# Fitting a nanobody to an ArsR regulator

An asparagine near the start of a helix sits at the heart of this binding site, where all three loops of a nanobody reach it. It belongs to our target, an ArsR family transcriptional regulator from Alphaproteobacteria.

Target sequence: METKDAADMLAALSYEARLMIFRYLVRMGPEGACAGDIAKDCEITASTLSHHLNQMRNAGLIERTRQSRSLIYVANFNSMNALIDFLSDECCNGQPELCR

Starting nanobody: ELQLVESGGGLVQAGGSLTVSCAASGRFFSVYDLGWSRQAPGKERELVAGISYRGRTAYADSVKGRFTISRDNAKNTLYLQMNSLKPEDTAMYYCAANSGFYTFETFLGYVNYWGQGTQVTVSG

Folding the sequences together gives this model.
Amino acid sequence: METKDAADMLAALSYEARLMIFRYLVRMGPEGACAGDIAKDCEITASTLSHHLNQMRNAGLIERTRQSRSLIYVANFNSMNALIDFLSDECCNGQPELCR
Amino acid sequence: ELQLVESGGGLVQAGGSLTVSCAASGRFFSVYDLGWSRQAPGKERELVAGISYRGRTAYADSVKGRFTISRDNAKNTLYLQMNSLKPEDTAMYYCAANSGFYTFETFLGYVNYWGQGTQVTVSG
Repeated sequence: METKDAADMLAALSYEARLMIFRYLVRMGPEGACAGDIAKDCEITASTLSHHLNQMRNAGLIERTRQSRSLIYVANFNSMNALIDFLSDECCNGQPELCR
Repeated sequence: ELQLVESGGGLVQAGGSLTVSCAASGRFFSVYDLGWSRQAPGKERELVAGISYRGRTAYADSVKGRFTISRDNAKNTLYLQMNSLKPEDTAMYYCAANSGFYTFETFLGYVNYWGQGTQVTVSG
């Protein structure tokens, strides 16, 4: 993972509503959720949600897929895990037992 | 978002070797699980090789020991080296990207981006 990409992901997550949306989609797992369910369950207006979803997609945090007649949003699990790996890489000068 | 373009397909004699490549444009190539699938006429598309974002590889039994998948994240490129080619390897070969590599058997159900394919034909 490039430092620039990690920084863009962190910037996108640094807003409370986007962090809530991301954690919601992580809980939904590979099945994801449609925008209507996200708006309802995260208590966000449809117009505001559309803006956040676009920002999160552009930052590589979520994917959008078509299922039947609906657009489904799914957390990008590899992005989440790669960001965690990036932040913890070479932890404690190569002594991982000290970071546990 | 990724756009995937395959190249390097062609006609090769049985027992020969060929490398196909997949060039990606867009961001975040390094966080996708990647795969090569193939589809012969009248057959279902099958995954032949996968490589995770961490670099772990897996292969279909029909190509183990003959095919090698690799990735170069600096060049945003996926490779498939095909050795000891057989006429039954004749197919359209497709590059695929997946945002979560759940298992080799489920990879094709979660593909986010597909390439347009490159034809490999093995004669003789």

Numbering runs sequentially along each chain, not by an antibody scheme. All structures and binding effects here come from computation, not measurement.

The asparagine is the target's Asn78, contacted at the start by binder residues Val31, Asp33, Tyr53 and Ser99. Elsewhere the target offers acidic side chains (Asp5, Asp8, Glu63 and Asp85) and a small nonpolar patch around Met9. Each candidate carries script-chosen edits to the binder and is compared with its parent, the best design so far.

## 1. V31I

Problem: What happens to predicted binding if we go with V31I in CDR1?

Solution: It is roughly unchanged, so the parent stays. Isoleucine keeps valine's backbone hydrogen bond to target Asn78 and its contact with Ser79, but no longer rests against Ala82. A backbone bond needs no particular side chain, which may explain the tolerance.

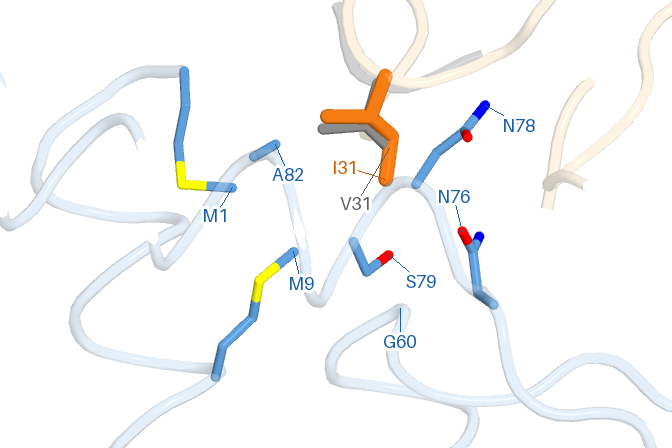
V31I near target Asn78, Ser79 and Ala82, with the old side chain gray, the new one orange and target residues blue. Here and below, any dashes link polar atoms that lie close in one sampled model; the discussion ignores those that don't recur across predictions.

## 2. G100S

Problem: If G100S were made in CDR3, would you expect a stronger or weaker binder?

Solution: Neither; the prediction is comparable, and glycine stays. Glycine only grazes target Asn78, while serine hydrogen-bonds to the target's Ala75 backbone and leans on Phe77. These added contacts bring no clear gain.

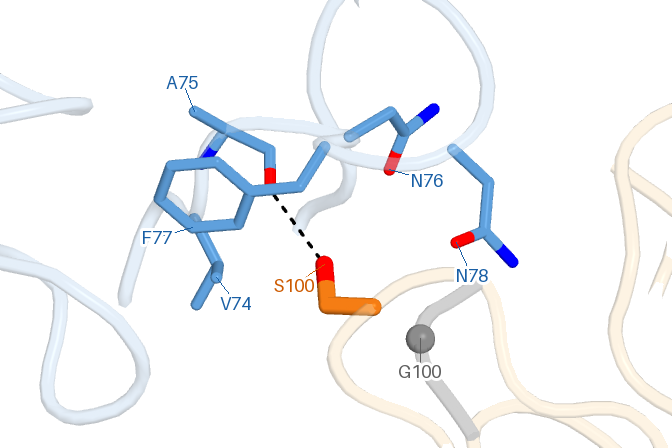
G100S beside target Ala75, Phe77 and Asn78.

## 3. F101W

Problem: Would ordering F101W give us a better binder than the parent?

Solution: Yes, a better one is predicted, and it becomes the parent. Phenylalanine at this CDR3 position has no lasting contact with the target. Tryptophan lies against the target's Val26, Gly29, Pro30 and Phe77, so its larger ring system probably covers a nonpolar patch that phenylalanine leaves open.

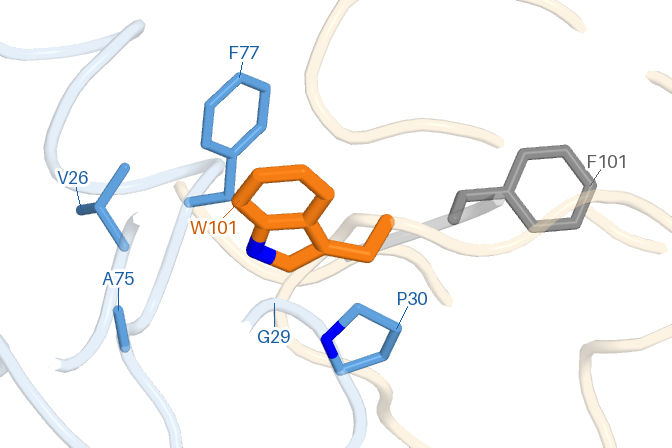
F101W, with the old binder laid onto the new pose, near target Val26, Gly29, Pro30 and Phe77.

## 4. Y32F

Problem: What does Y32F in CDR1 do to modelled binding?

Solution: Nothing much, and tyrosine stays. Removing the hydroxyl costs a hydrogen bond to Glu63, on a target strand, but the ring still sits against that residue. The bond appears dispensable here.

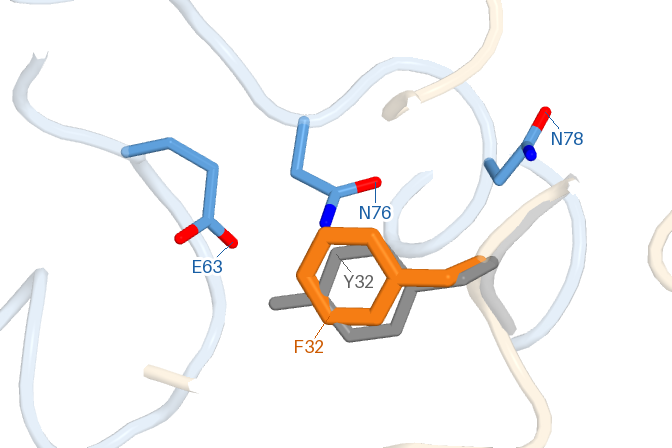
Y32F beside target Glu63, Asn76 and Asn78.

## 5. R27P, Y110L, N112D and Y113F

Problem: With R27P in CDR1 and Y110L, N112D and Y113F in CDR3, would you call the result stronger or weaker?

Solution: Far weaker, by prediction, so the parent stands. In the parent, binder Arg27 forms salt bridges with target Asp5 and Asp8, and binder Tyr110 meets target Pro30 and Glu31. The binder's Asn112 and Tyr113 both touch target Glu63, the tyrosine adding a hydrogen bond.

The candidate cannot be placed reliably on the target. Losing a positive charge and adding a negative one plausibly suits this acidic surface poorly, but no single edit can be blamed.

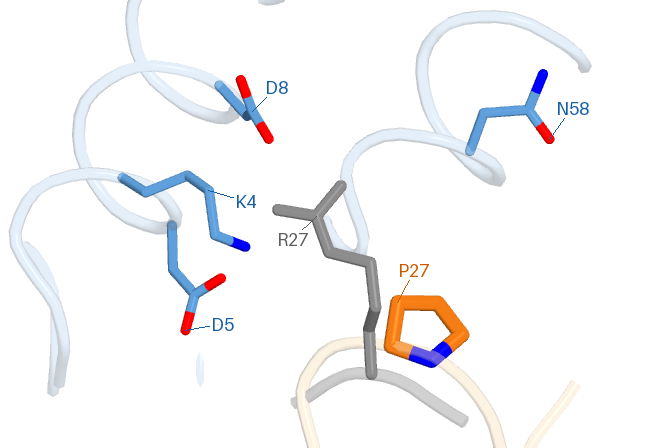
R27P near target Lys4, Asp5 and Asp8.

## 6. Y32N

Problem: Would Y32N give us a better binder than we have now?

Solution: No, a worse one is predicted, and it is dropped. Asparagine loses both the hydrogen bond and the packing against target Glu63, and merely brushes Asn78. Since phenylalanine is tolerated, the ring seems to be the useful part of the binder's Tyr32.

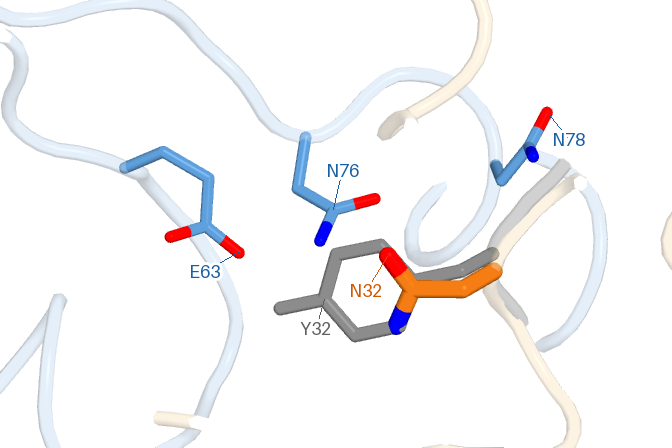
Y32N beside target Glu63, Asn76 and Asn78.

## 7. R27K, F28M, S99R and Y110R

Problem: What happens if we combine R27K and F28M in CDR1 with S99R and Y110R in CDR3?

Solution: Predicted binding gets much weaker, and none is kept. Besides changing Arg27 and Tyr110 again, this candidate replaces the binder's Phe28, which nestles against target Asp5, Met9, Ala59 and Gly60. It also replaces binder Ser99, which touches target Asn76 and pairs its backbone with those of Phe77 and Asn78.

A bulky arginine could disturb that close pairing. With four edits and no trustworthy bound arrangement, this remains a guess.

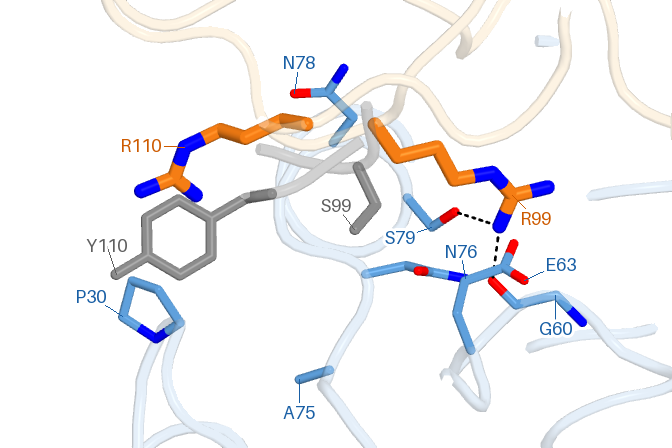
S99R and Y110R with target Pro30, Glu63, Asn76 and Asn78.

## 8. S52T

Problem: If S52T were made in CDR2, would the binder be stronger or weaker?

Solution: Stronger, as modelled, and this is the new parent. Neither serine nor threonine touches the target consistently, so contacts do not explain the gain. Threonine's branched side chain might steady the loop carrying the binder's Tyr53 and Arg54.

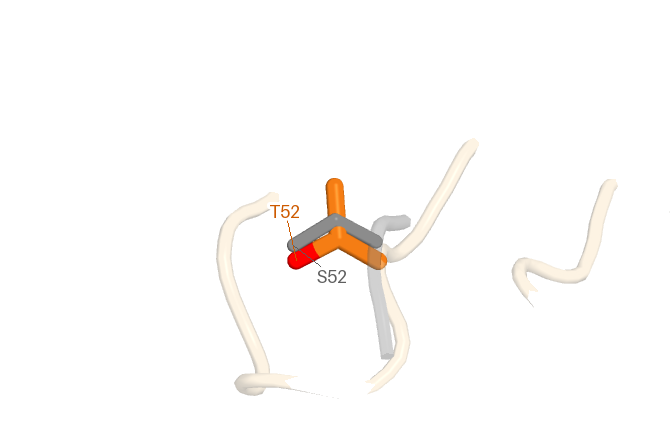
S52T, with no target residue close enough to draw.

## 9. R54K

Problem: Would ordering R54K improve on the parent?

Solution: No, it is expected to bind worse, so the parent is unchanged. Both side chains reach from CDR2 to form a salt bridge with Asp85 on a target helix. Arginine's broader charged group may offer better geometry, but the contacts themselves show no difference.

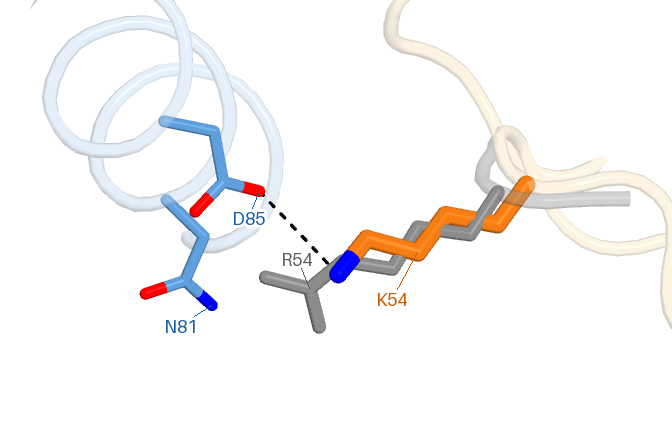
R54K near target Asn81 and Asp85.

## 10. T103S

Problem: How does binding respond if we go with T103S in CDR3?

Solution: It is predicted to weaken, and the candidate is set aside. The edit removes a methyl group at a position with no persistent target contact before or after. Any cause may be indirect, perhaps through loop shape.

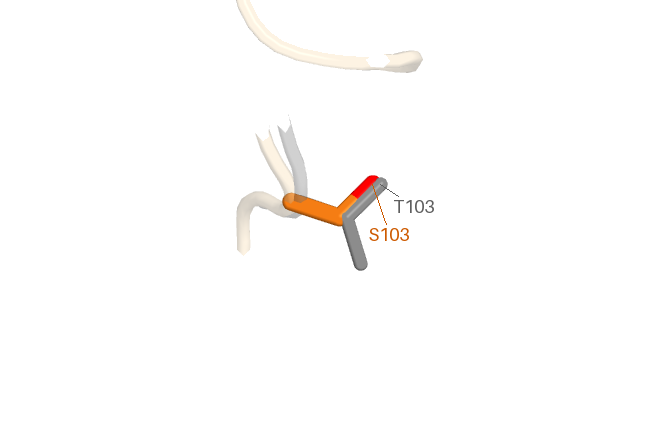
T103S, with no target residue near enough to show.

## 11. V31W

Problem: With V31W in CDR1, would you expect a stronger or weaker binder?

Solution: Much weaker, in the prediction, so valine stays. Tryptophan retains the contacts with target Asn78, Ser79 and Ala82, and adds Met1, Asp5 and Met9. However, binder Phe28 loses its contact with target Met9. Where isoleucine fits harmlessly, this much larger side chain seems to intrude on a neighbor's space.

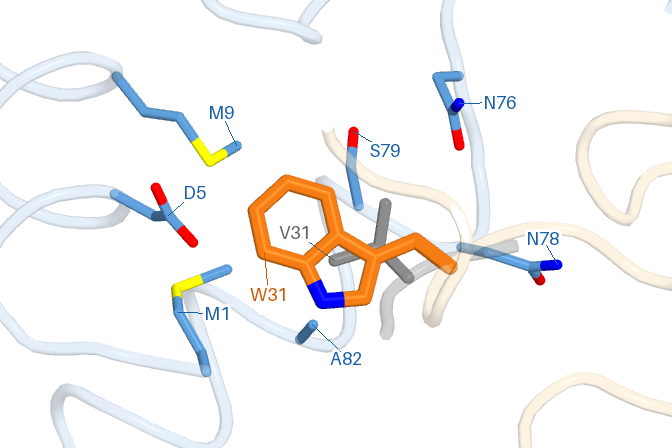
V31W among target Met1, Asp5, Met9, Asn78, Ser79 and Ala82.

## 12. Y110F

Problem: Would choosing Y110F in CDR3 get us a better binder?

Solution: No, the computed result is worse, and tyrosine stays. Both rings rest on target Pro30, so the immediate contacts leave the loss unexplained. Tyrosine hydrogen-bonds to target Glu31 in an earlier parent, hinting at a role for the hydroxyl, though that bond is not seen in this one.

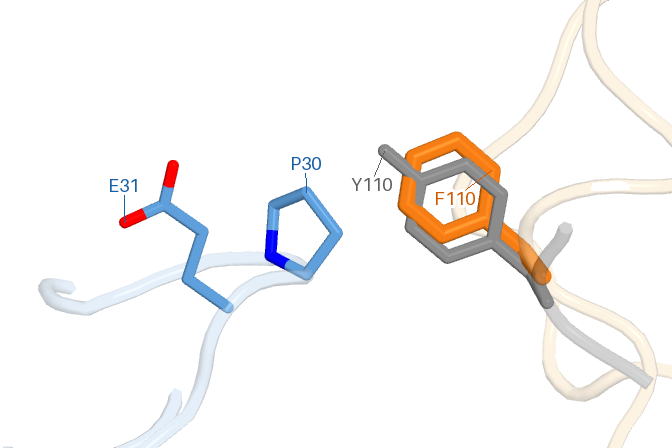
Y110F beside target Pro30 and Glu31.

## 13. F28H, W101F, Y102F and Y110S

Problem: What happens to binding with F28H in CDR1 plus W101F, Y102F and Y110S in CDR3?

Solution: It is predicted to fall sharply, and the parent stays. No dependable placement emerges for this candidate. Histidine is more polar than the phenylalanine beside target Met9, and serine removes a ring from target Pro30. W101F reverses an earlier gain, removing a tryptophan that touches target Gly29, Pro30 and Phe77 and hydrogen-bonds to the Ala75 backbone. Binder Tyr102 has no regular target contact to lose.

Poorer aromatic packing is a likely cause, though the edits' effects cannot be separated.

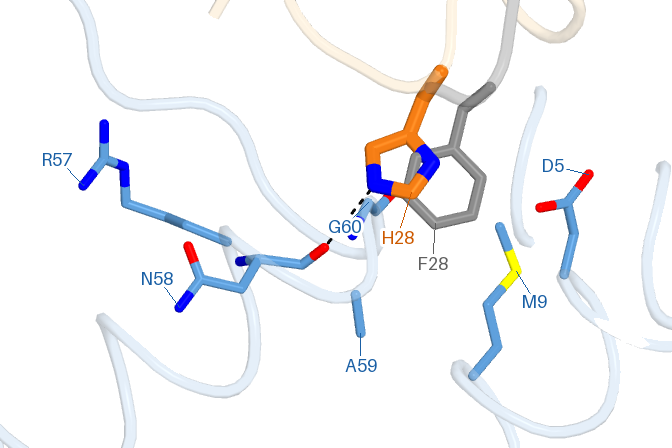
F28H near target Asp5, Met9, Ala59 and Gly60.

## 14. G100N

Problem: If G100N were made in CDR3, would you call the result stronger or weaker?

Solution: Far weaker, as computed, so glycine remains. Glycine lightly touches target Phe77 and Asn78, whereas asparagine presses on Phe77 and hydrogen-bonds to the Ala75 and Phe77 backbones. Meanwhile, binder Ser99 loses its backbone bond to target Phe77, and binder Trp101 comes away from target Gly29 and Pro30. Serine is tolerated here in the starting design, but asparagine appears large enough to displace its neighbors.

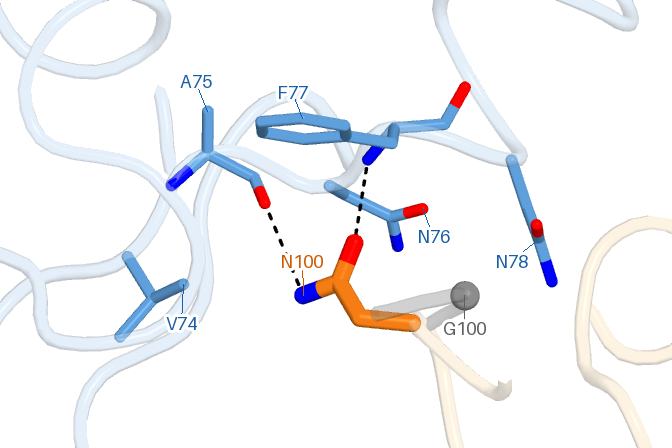
G100N beside target Ala75, Phe77 and Asn78.

## 15. V31L, R54K, T103S and N112Q

Problem: Would ordering V31L, R54K, T103S and N112Q together, across all three loops, give us a better binder?

Solution: Yes, by prediction, and all four pass into the new parent. Binder Leu31 keeps the backbone bond to target Asn78 and the contact with Ser79, although both it and binder Tyr53 lose touch with target Ala82. Binder Lys54 preserves the salt bridge to target Asp85, and position 103 still has no settled contact. Binder Gln112, one carbon longer than asparagine, reaches target Thr65 as well as Glu63.

That reach may help, but neither N112Q nor V31L is tested alone. R54K and T103S each score worse on their own, so the other edits either outweigh them or change their effect.

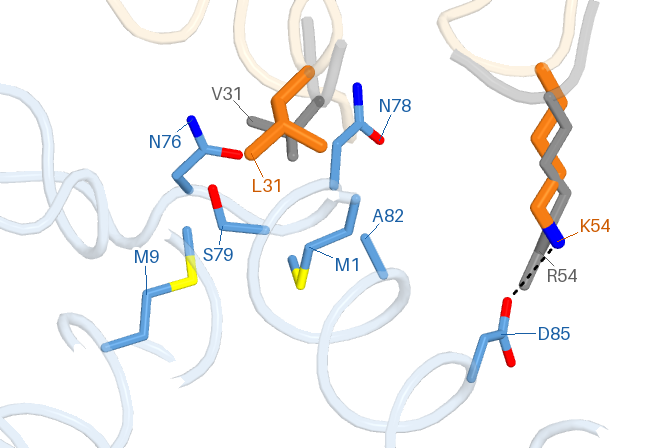
V31L and R54K with target Asn78, Ser79, Ala82 and Asp85.

## 16. N98L

Problem: What happens to binding if we go with N98L in CDR3?

Solution: Modelled binding gets weaker, and asparagine stays. It makes no sustained target contact, and leucine only skims target Asn78. That explains little, though the polar side chain may help support the loop from within.

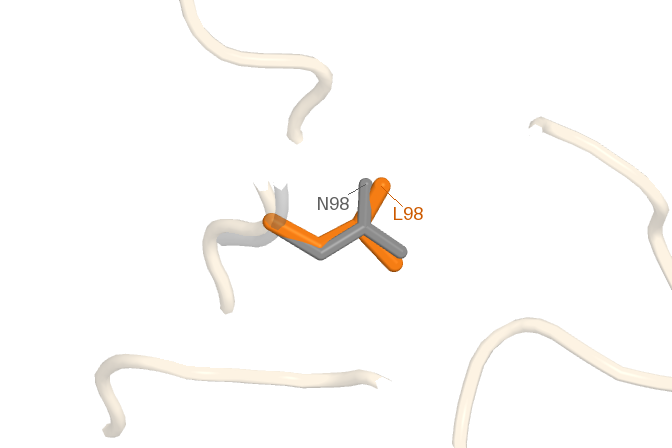
N98L, with no target residue close enough to appear.

## What this target wants

The best design is candidate 15, which carries V31L, S52T, R54K, F101W, T103S and N112Q. It is predicted to bind far better than the start, with moderate confidence in its modelled interface.

Final nanobody: ELQLVESGGGLVQAGGSLTVSCAASGRFFSLYDLGWSRQAPGKERELVAGITYKGRTAYADSVKGRFTISRDNAKNTLYLQMNSLKPEDTAMYYCAANSGWYSFETFLGYVQYWGQGTQVTVSG

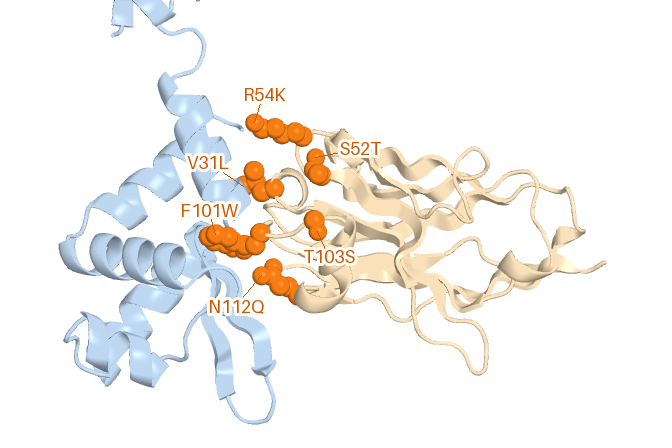
The whole final complex, with the target pale blue, the binder pale orange and side chains that differ from the start as orange spheres.

At the center, the predictions favor a close fit around target Phe77 and Asn78. Binder Ser99 pairs with their backbones, while binder Asp33 and the backbone at position 31 hydrogen-bond to that asparagine and Tyr53 lies against it. This arrangement suits a very small residue at binder position 100 and a modest aliphatic one at 31.

Around the center, they favor aromatic side chains. The clearest case is binder Trp101 against the target's Gly29, Pro30 and Phe77. A ring at binder position 32 suits target Glu63, and tyrosine is preferred at 110, beside target Pro30 and Glu31. The best design also keeps binder Phe28 on the target's Met9 patch and places binder Gln112 and Tyr113 at target Glu63, though these three are never tested singly.

Positive charges meet the acidic helices: binder Arg27 pairs with target Asp5 and Asp8, and binder position 54 with target Asp85, where arginine beats lysine in a direct comparison. The final model also pairs the binder's framework Glu1 with target Arg57. Away from the contacts, threonine is favored over serine at binder position 52.

The predictions argue against tryptophan at binder position 31, asparagine at 32 or 100, leucine at 98, and stripping several aromatic or charged contacts at once. Above all, they disfavor new contacts that come at the expense of a neighbor's.